Scientist: What is the target, and where does the binder sit?

Colleague: It is a bacterial DUF1428 domain-containing protein. The binder, a nanobody, lies against a helix and a neighbouring methionine-rich loop. Every structure and outcome here is a computational prediction, not an assay measurement.

Scientist: The target sequence is: MAKYVDGFVLVVPNDKTEEYKKMAELGRDTWMKHGALEYYETRGDDLVPQDMGGVSARSFTEMAGATAEDNVWFSFIFFQSKEHRDAVNAKVMEEMNQQMAEQEGMPMPFDMKKMAYGGFQVEVDG

The starting nanobody, numbered sequentially rather than by an antibody scheme, is: DVQLVESGGGLVQAGGSLRLSCAASGFTDIIIRIYWGRQAPGKGREWVSGIMIIFGLKAYASSVKGRFTISRDNAKNTLYLQMNNLKPEDTALYYCARLAVDQDGRLHTYWGQGTQVTVSS

This is the structural model for those sequences.
């Protein structure tokens, strides 16, 4: 049962969606190999908030700084606990650092300056 | 021009301590990871410890965990490696590196020249 989640909000140019998916597949394989419970990369689809009598929620598009030429991805990784998440992430980092020649020249198909991420404790599950 | 300069290496007896520094300058790229590696004579390069910048996550190779501590001084743009309880097998050229996103939007690793650590038994 997952008790901890790493979350990501990313801005990916529309014309780099397939490049990002390939990178995401590599990320999935790496995190799952080292023991992540589940891994999701989700692409924005219905991000326009409803108008509630002249008041609306902030959109993910606005929060992420996305434009008409890009899209928001909401991605997350599930772990058993914070301790488990820290251990998995350490192994992922160790693997990625040891394979730096394989990373040389790889494109970064999203805007690092607009990326948000963090760890979240599960307080309610179902 | 990008520059990584290591210092703090030297000769130390087993059980001793050293603190390595890596001063960075000239970086305008987005930095993904910063780390220490080492290369012992006649062996391949070994990752020692690193910081994944976007997660703030510190990690250590199993051979040094509990003995080495990585840290960073953002104001001085300097990476440190505190090495305690040194063993002869820690003898190596220690180098720092940065994985960055270059101006073409691609990953590129910048390397320092290294600083020698020699641990006598």
């Amino acid at each position: 049962m997952a008790k901890y989640v790493d979350g990501f909000v990313l801005v990916v140019p529309n014309d780099k969606t397939e490049e990002y998916k390939k990178m995401a597949e590599l990320g999935r394989d790496t995190w799952m190999k080292h023991g992540a419970l589940e891994y999701y990369e989700t692409r924005g689809d219905d991000l326009v908030p409803q108008d509630m009598g002249g008041v609306s929620a902030r959109s993910f598009t606005e929060m992420a700084g996305a434009t008409a030429e890009d899209n928001v991805w909401f991605s997350f990784i599930f772990f058993q606990s914070k301790e488990h998440r820290d251990a998995v992430n350490a192994k992922v980092m160790e693997e990625m650092n040891q394979q730096m020649a394989e990373q040389e020249g790889m494109p970064m198909p999203f805007d690092m300056k607009k990326m948000a991420y963090g760890g979240f404790q599960v307080e309610v599950d179902g | 021009d990008v520059q990584l300069v290591e210092s703090g290496g030297g000769l130390v007896q087993a059980g001793g301590s050293l603190r390595l520094s890596c001063a960075a300058s000239g970086f305008t790229d987005i930095i993904i990871r910063i780390y220490w590696g080492r290369q012992a004579p006649g062996k391949g390069r070994e990752w020692v410890s690193g910081i994944m910048i976007i997660f703030g996550l510190k990690a250590y190779a199993s051979s040094v965990k509990g003995r080495f501590t990585i840290s960073r001084d953002n104001a001085k743009n300097t990476l440190y490696l505190q090495m305690n309880n040194l063993k002869p097998e820690d003898t190596a050229l220690y180098y720092c590196a940065r994985l960055a996103v270059d101006q073409d939007g691609r990953l590129h690793t910048y390397w320092g020249q290294g600083t020698q650590v020699t641990v006598s038994s």

In its CDR3, G105 makes a backbone hydrogen bond with target M108. What does G105N do?

Colleague: This candidate is expected to be a stronger binder and becomes the parent sequence, the basis for further substitutions and comparisons. Asparagine keeps that bond and adds one from its side chain to the backbone of target M108, probably securing the two loops together.

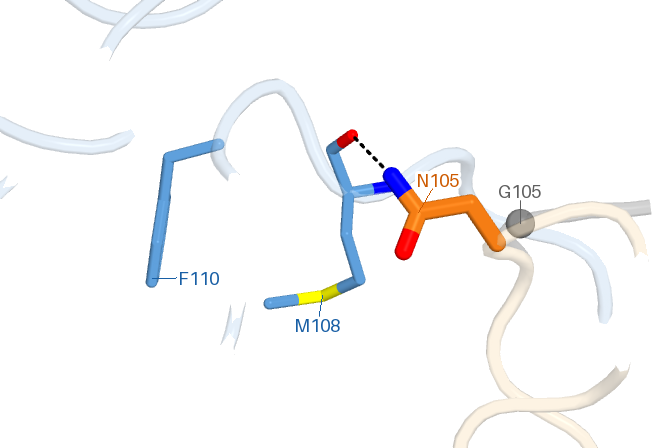
G105N is shown with the old residue in gray, the new one in orange, and target M108 and F110 in blue. Only one of the repeated predictions is pictured each time, with dashes for its possible hydrogen bonds; the text counts only contacts that most of the models share.

Scientist: Binder H108, also in CDR3, touches and hydrogen-bonds to target E104. What about H108Y?

Colleague: It ranks about the same, so the parent sequence stays. Tyrosine rests against target E104 and G105, but binder positions 108 and 109 lose their hydrogen bonds to E104. New contacts elsewhere may compensate.

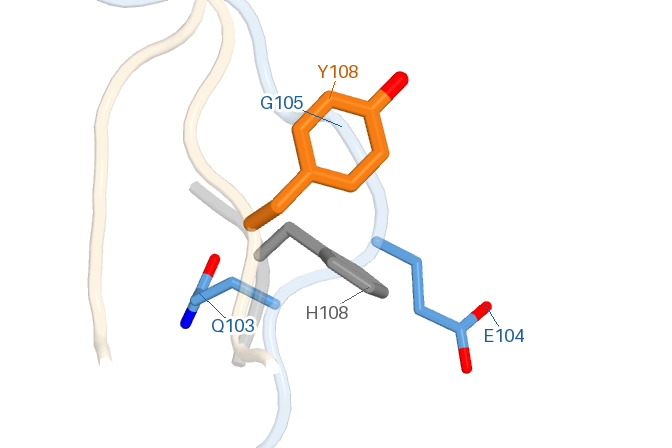
H108Y is shown with target Q103, E104 and G105.

Scientist: In CDR2, L57 leans on target N89. How does L57V fare?

Colleague: It is predicted to be harmless but no help, so leucine stays. Valine touches target A90 and M93 as well as N89, yet the wider contact brings no evident advantage.

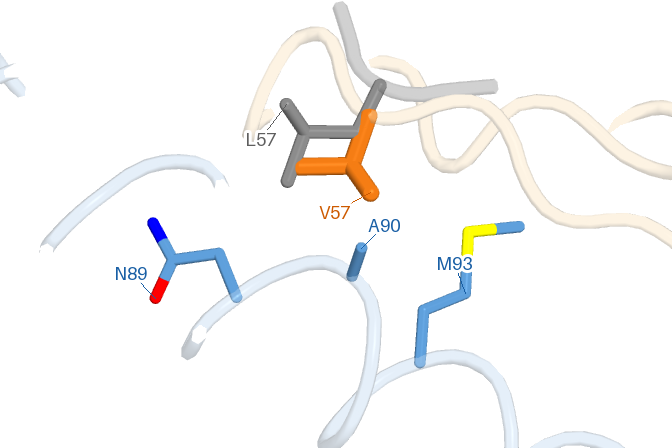
L57V appears beside target N89, A90 and M93.

Scientist: And Y35F, where the CDR1 tyrosine lies against target M100?

Colleague: The ranking is essentially unchanged, and tyrosine remains. Phenylalanine keeps that contact, suggesting the ring matters more than the hydroxyl in this parent sequence.

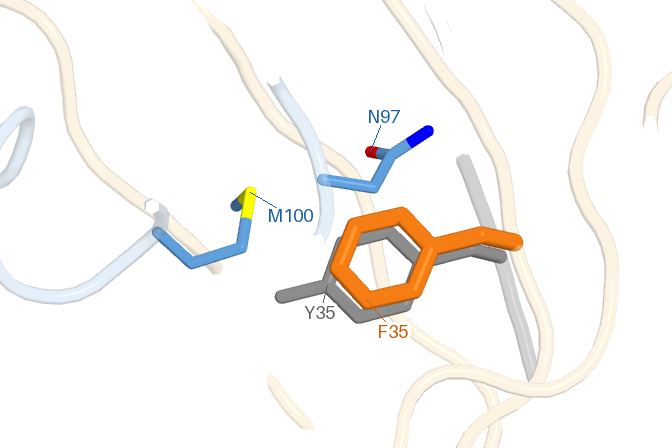
Y35F is drawn with target N97 and M100.

Scientist: F55 in CDR2 contacts target F8, W31 and Y117. What happens with F55Y?

Colleague: The candidate ranks about level and is not kept. Tyrosine instead hydrogen-bonds to target D6 and touches R85 and N89, apparently an even trade.

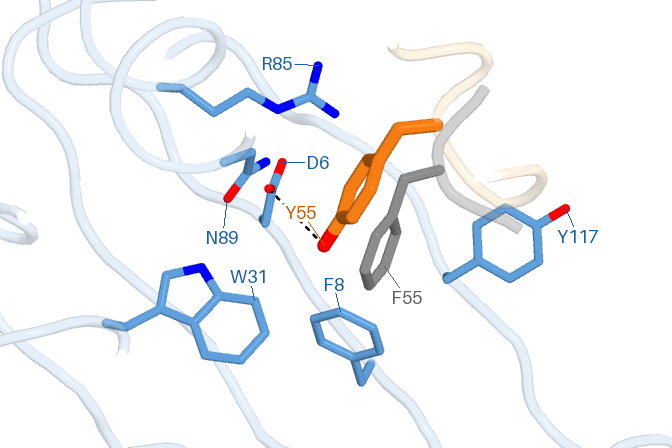
F55Y is shown among target D6, F8, W31, R85, N89 and Y117.

Scientist: R106 in CDR3 runs along target G105, M106 and P107, hydrogen-bonding to that glycine's backbone. What about R106L?

Colleague: It is predicted to be neutral, so arginine stays. Leucine retains only the contact with target P107, which suggests that arginine's other interactions contribute little on balance.

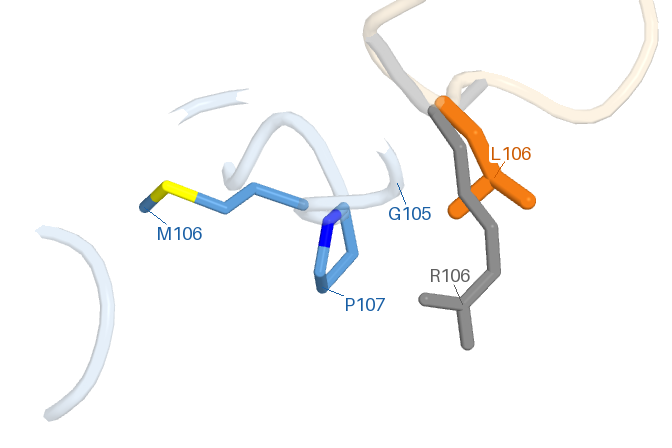
R106L appears with target G105, M106 and P107.

Scientist: In CDR1, R33 touches target M96 and hydrogen-bonds to N97 and Q103. How does R33M compare?

Colleague: It ranks higher and is carried forward. Methionine settles against target M93 and N97. Binder Y35 leaves target M100 to hydrogen-bond with N97, and binder W47 gains contact with target M93. A flexible, nonpolar side chain may suit this methionine-rich face better than a charge, which is costly to bury.

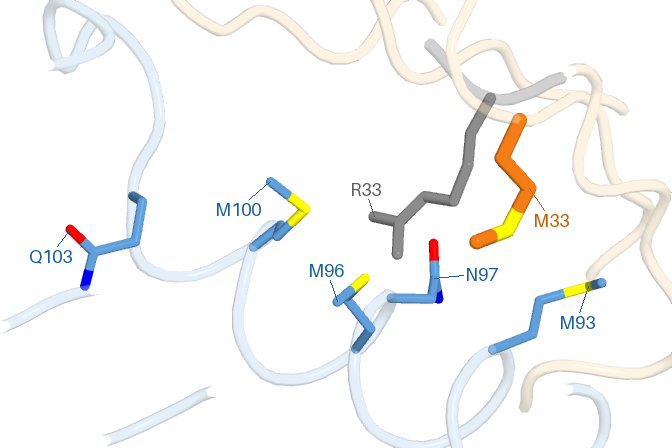
R33M is shown with target M93, M96, N97, M100 and Q103.

Scientist: G50 in CDR2 only grazes target M93. What does G50I do?

Colleague: That candidate is expected to be a weaker binder, so glycine stays. Isoleucine does reach target M93, but binder W47 and A59 lose contact with it. W47 also leaves target N97, though it gains a hydrogen bond to E94. The added bulk seems to displace useful neighbours.

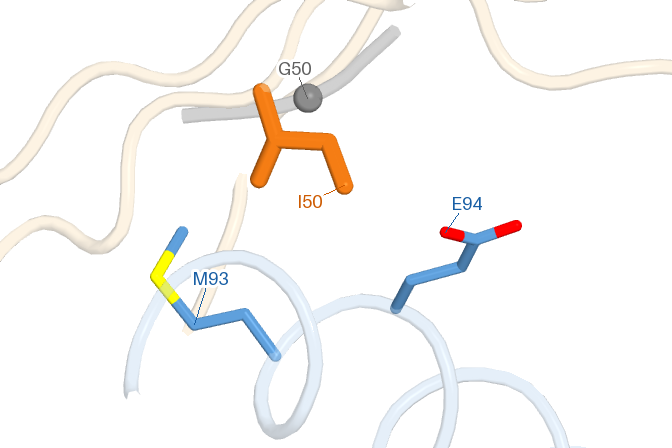
G50I is drawn beside target M93 and E94.

Scientist: Binder N105 now hydrogen-bonds to the backbone of target M108 and F110. What about N105W?

Colleague: It ranks about the same, and asparagine remains. Tryptophan preserves the backbone pairing with target M108 and spreads over P13, K16, P109, F110 and D111. That packing plausibly replaces the side-chain hydrogen bonds, so either residue offers something glycine cannot.

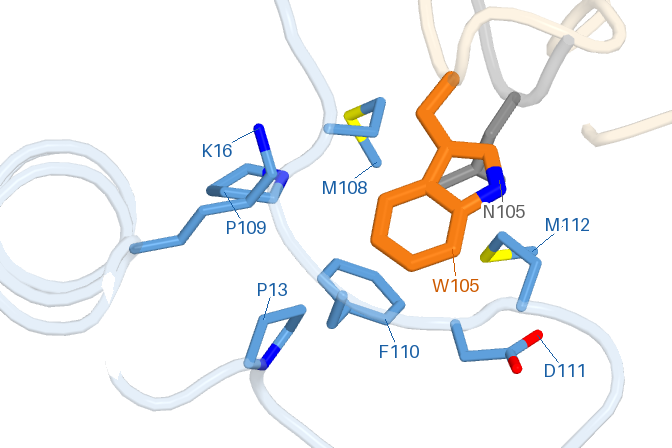
N105W appears with target P13, K16 and M108 through M112.

Scientist: I30 in CDR1 sits against target M112 and K113. How does I30Q fare?

Colleague: The substitution is predicted to be harmful and is dropped. Glutamine still touches target M112 and hydrogen-bonds to its backbone, but loses K113, while binder L57 loses target M93. The new bond probably cannot repay the lost nonpolar packing.

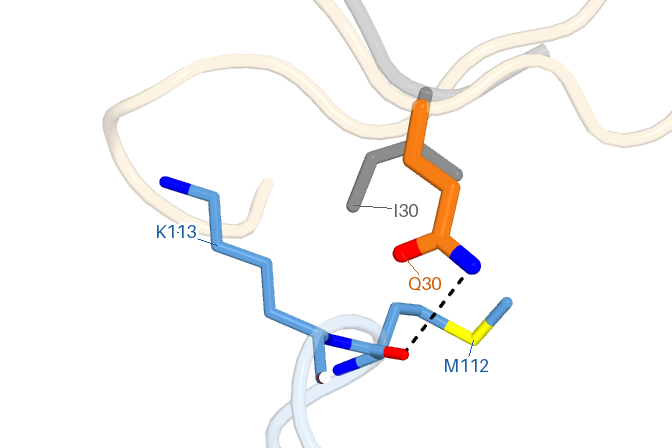
I30Q is shown beside target M112 and K113.

Scientist: Binder L57 currently touches target D86, N89 and M93. And L57I?

Colleague: This ranks higher and becomes the parent sequence. Isoleucine contacts target R85, N89, A90 and M93, although binder I32 loses target M112. Since valine makes no difference in an earlier parent sequence, the helix may favor branching near the backbone combined with isoleucine's extra length.

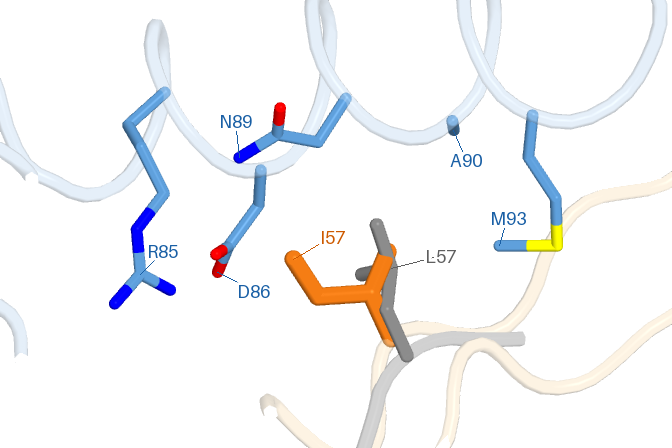
L57I is drawn with target R85, D86, N89, A90 and M93.

Scientist: Binder F55 now lies among target D6, F8, R85, Y117 and G118. What does F55N do?

Colleague: It is predicted to be helpful and is kept. Asparagine touches just target Y117 and hydrogen-bonds to it. Binder I57 gains target D86, while binder Y35 loses its packing against target N97. A small, neutral amide may fit this partly polar patch better than an aromatic ring.

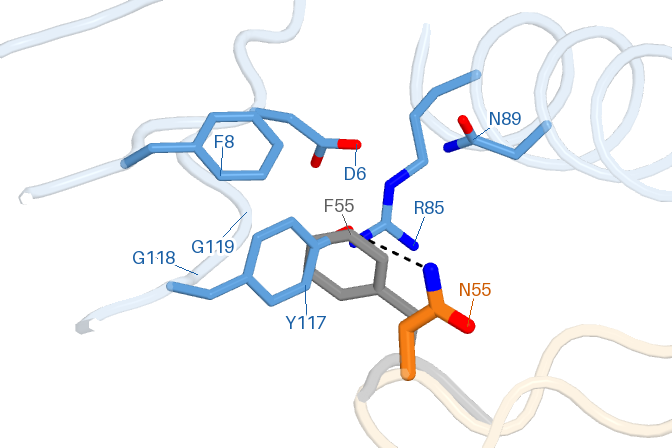
F55N appears among target D6, F8, R85, N89, Y117 and G118.

Scientist: With binder N55 bonded to target Y117, how does N55E compare?

Colleague: It ranks lower, so asparagine stays. Glutamate hydrogen-bonds to both target Y117 and N89, but brings its negative charge close to target D6, and binder I57 loses target R85. Repulsion likely outweighs the extra bond.

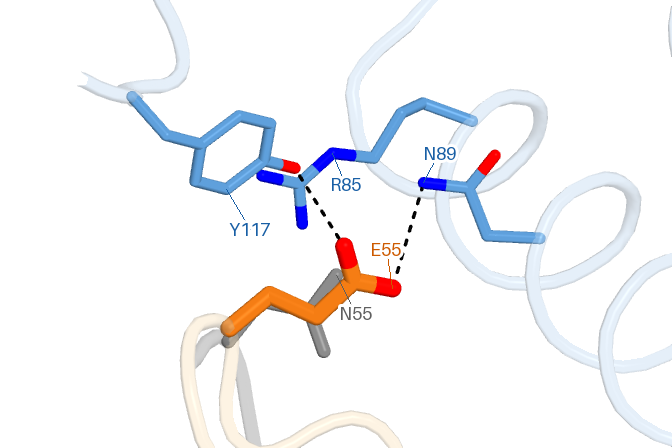
N55E is shown with target R85, N89 and Y117.

Scientist: V101 in CDR3 rests on target M108 and M112. What about V101L?

Colleague: The substitution is predicted to be harmless, without benefit, and valine remains. Leucine meets the same methionines, so its extra carbon seems to add little.

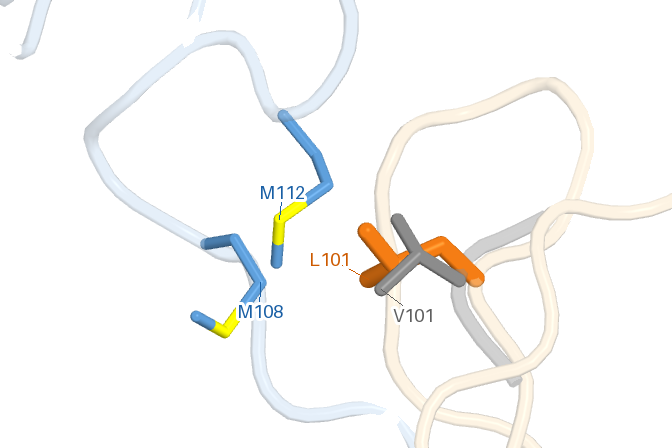
V101L is drawn beside target M108 and M112.

Scientist: Binder H108 still touches and hydrogen-bonds to target E104. What happens with H108I?

Colleague: The candidate is expected to be a stronger binder and is adopted. Isoleucine scarcely reaches target E104, so its own contacts do not explain the gain. The benefit may be indirect: binder T109 adds a side-chain hydrogen bond to E104, and binder Y35 and M52 gain packing against target N97 and M96, respectively.

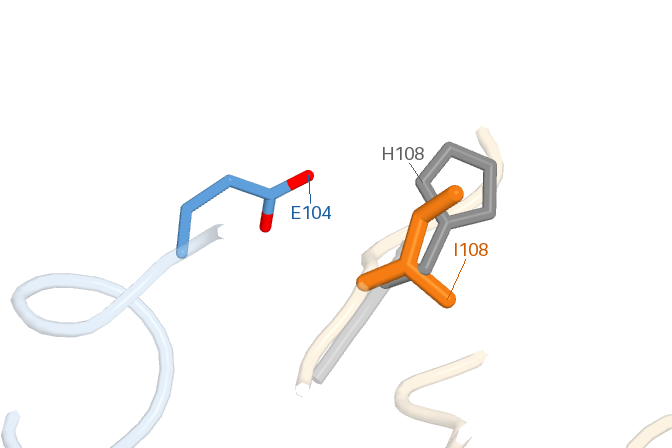
H108I appears beside target E104.

Scientist: Which candidate is best overall?

Colleague: The one carrying R33M/F55N/L57I/G105N/H108I. It ranks far higher than the start, and its interface is predicted with confidence. Its sequence is: DVQLVESGGGLVQAGGSLRLSCAASGFTDIIIMIYWGRQAPGKGREWVSGIMIINGIKAYASSVKGRFTISRDNAKNTLYLQMNNLKPEDTALYYCARLAVDQDNRLITYWGQGTQVTVSS

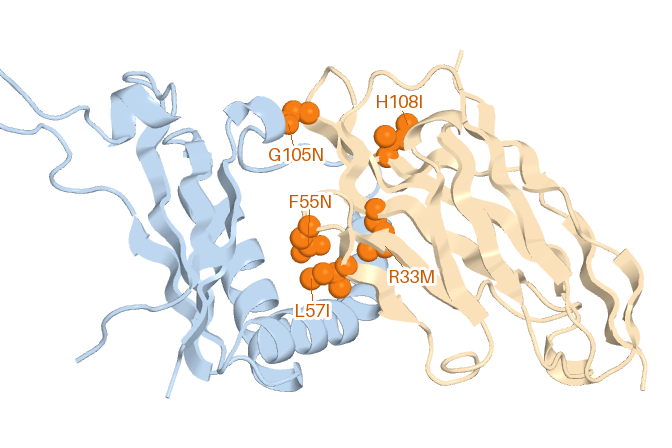
The whole final complex shows the target in pale blue and the binder in pale orange, with side chains that differ from the start as orange spheres.

Scientist: So what does this target want from a binder?

Colleague: The predictions favor nonpolar packing over its methionines. Binder M33, W47, M52 and A59 gather around target M93, with binder I57 further along the helix. Binder I32, L99 and L107 cover target M100, while binder I30 and V101 meet target M112.

They also favor well-placed hydrogen bonds. Binder N105, R106 and L107 engage the target loop's backbone, and tryptophan serves about as well at binder position 105. Binder position 55 does best with a small, neutral amide facing target Y117. Binder T109 holds target E104, with isoleucine preferred next door at 108.

They disfavor bulk at binder position 50, a polar replacement for binder I30, arginine at binder position 33, and negative charge near target D6. An added contact or hydrogen bond is not enough by itself, because what the neighbouring residues lose can matter more.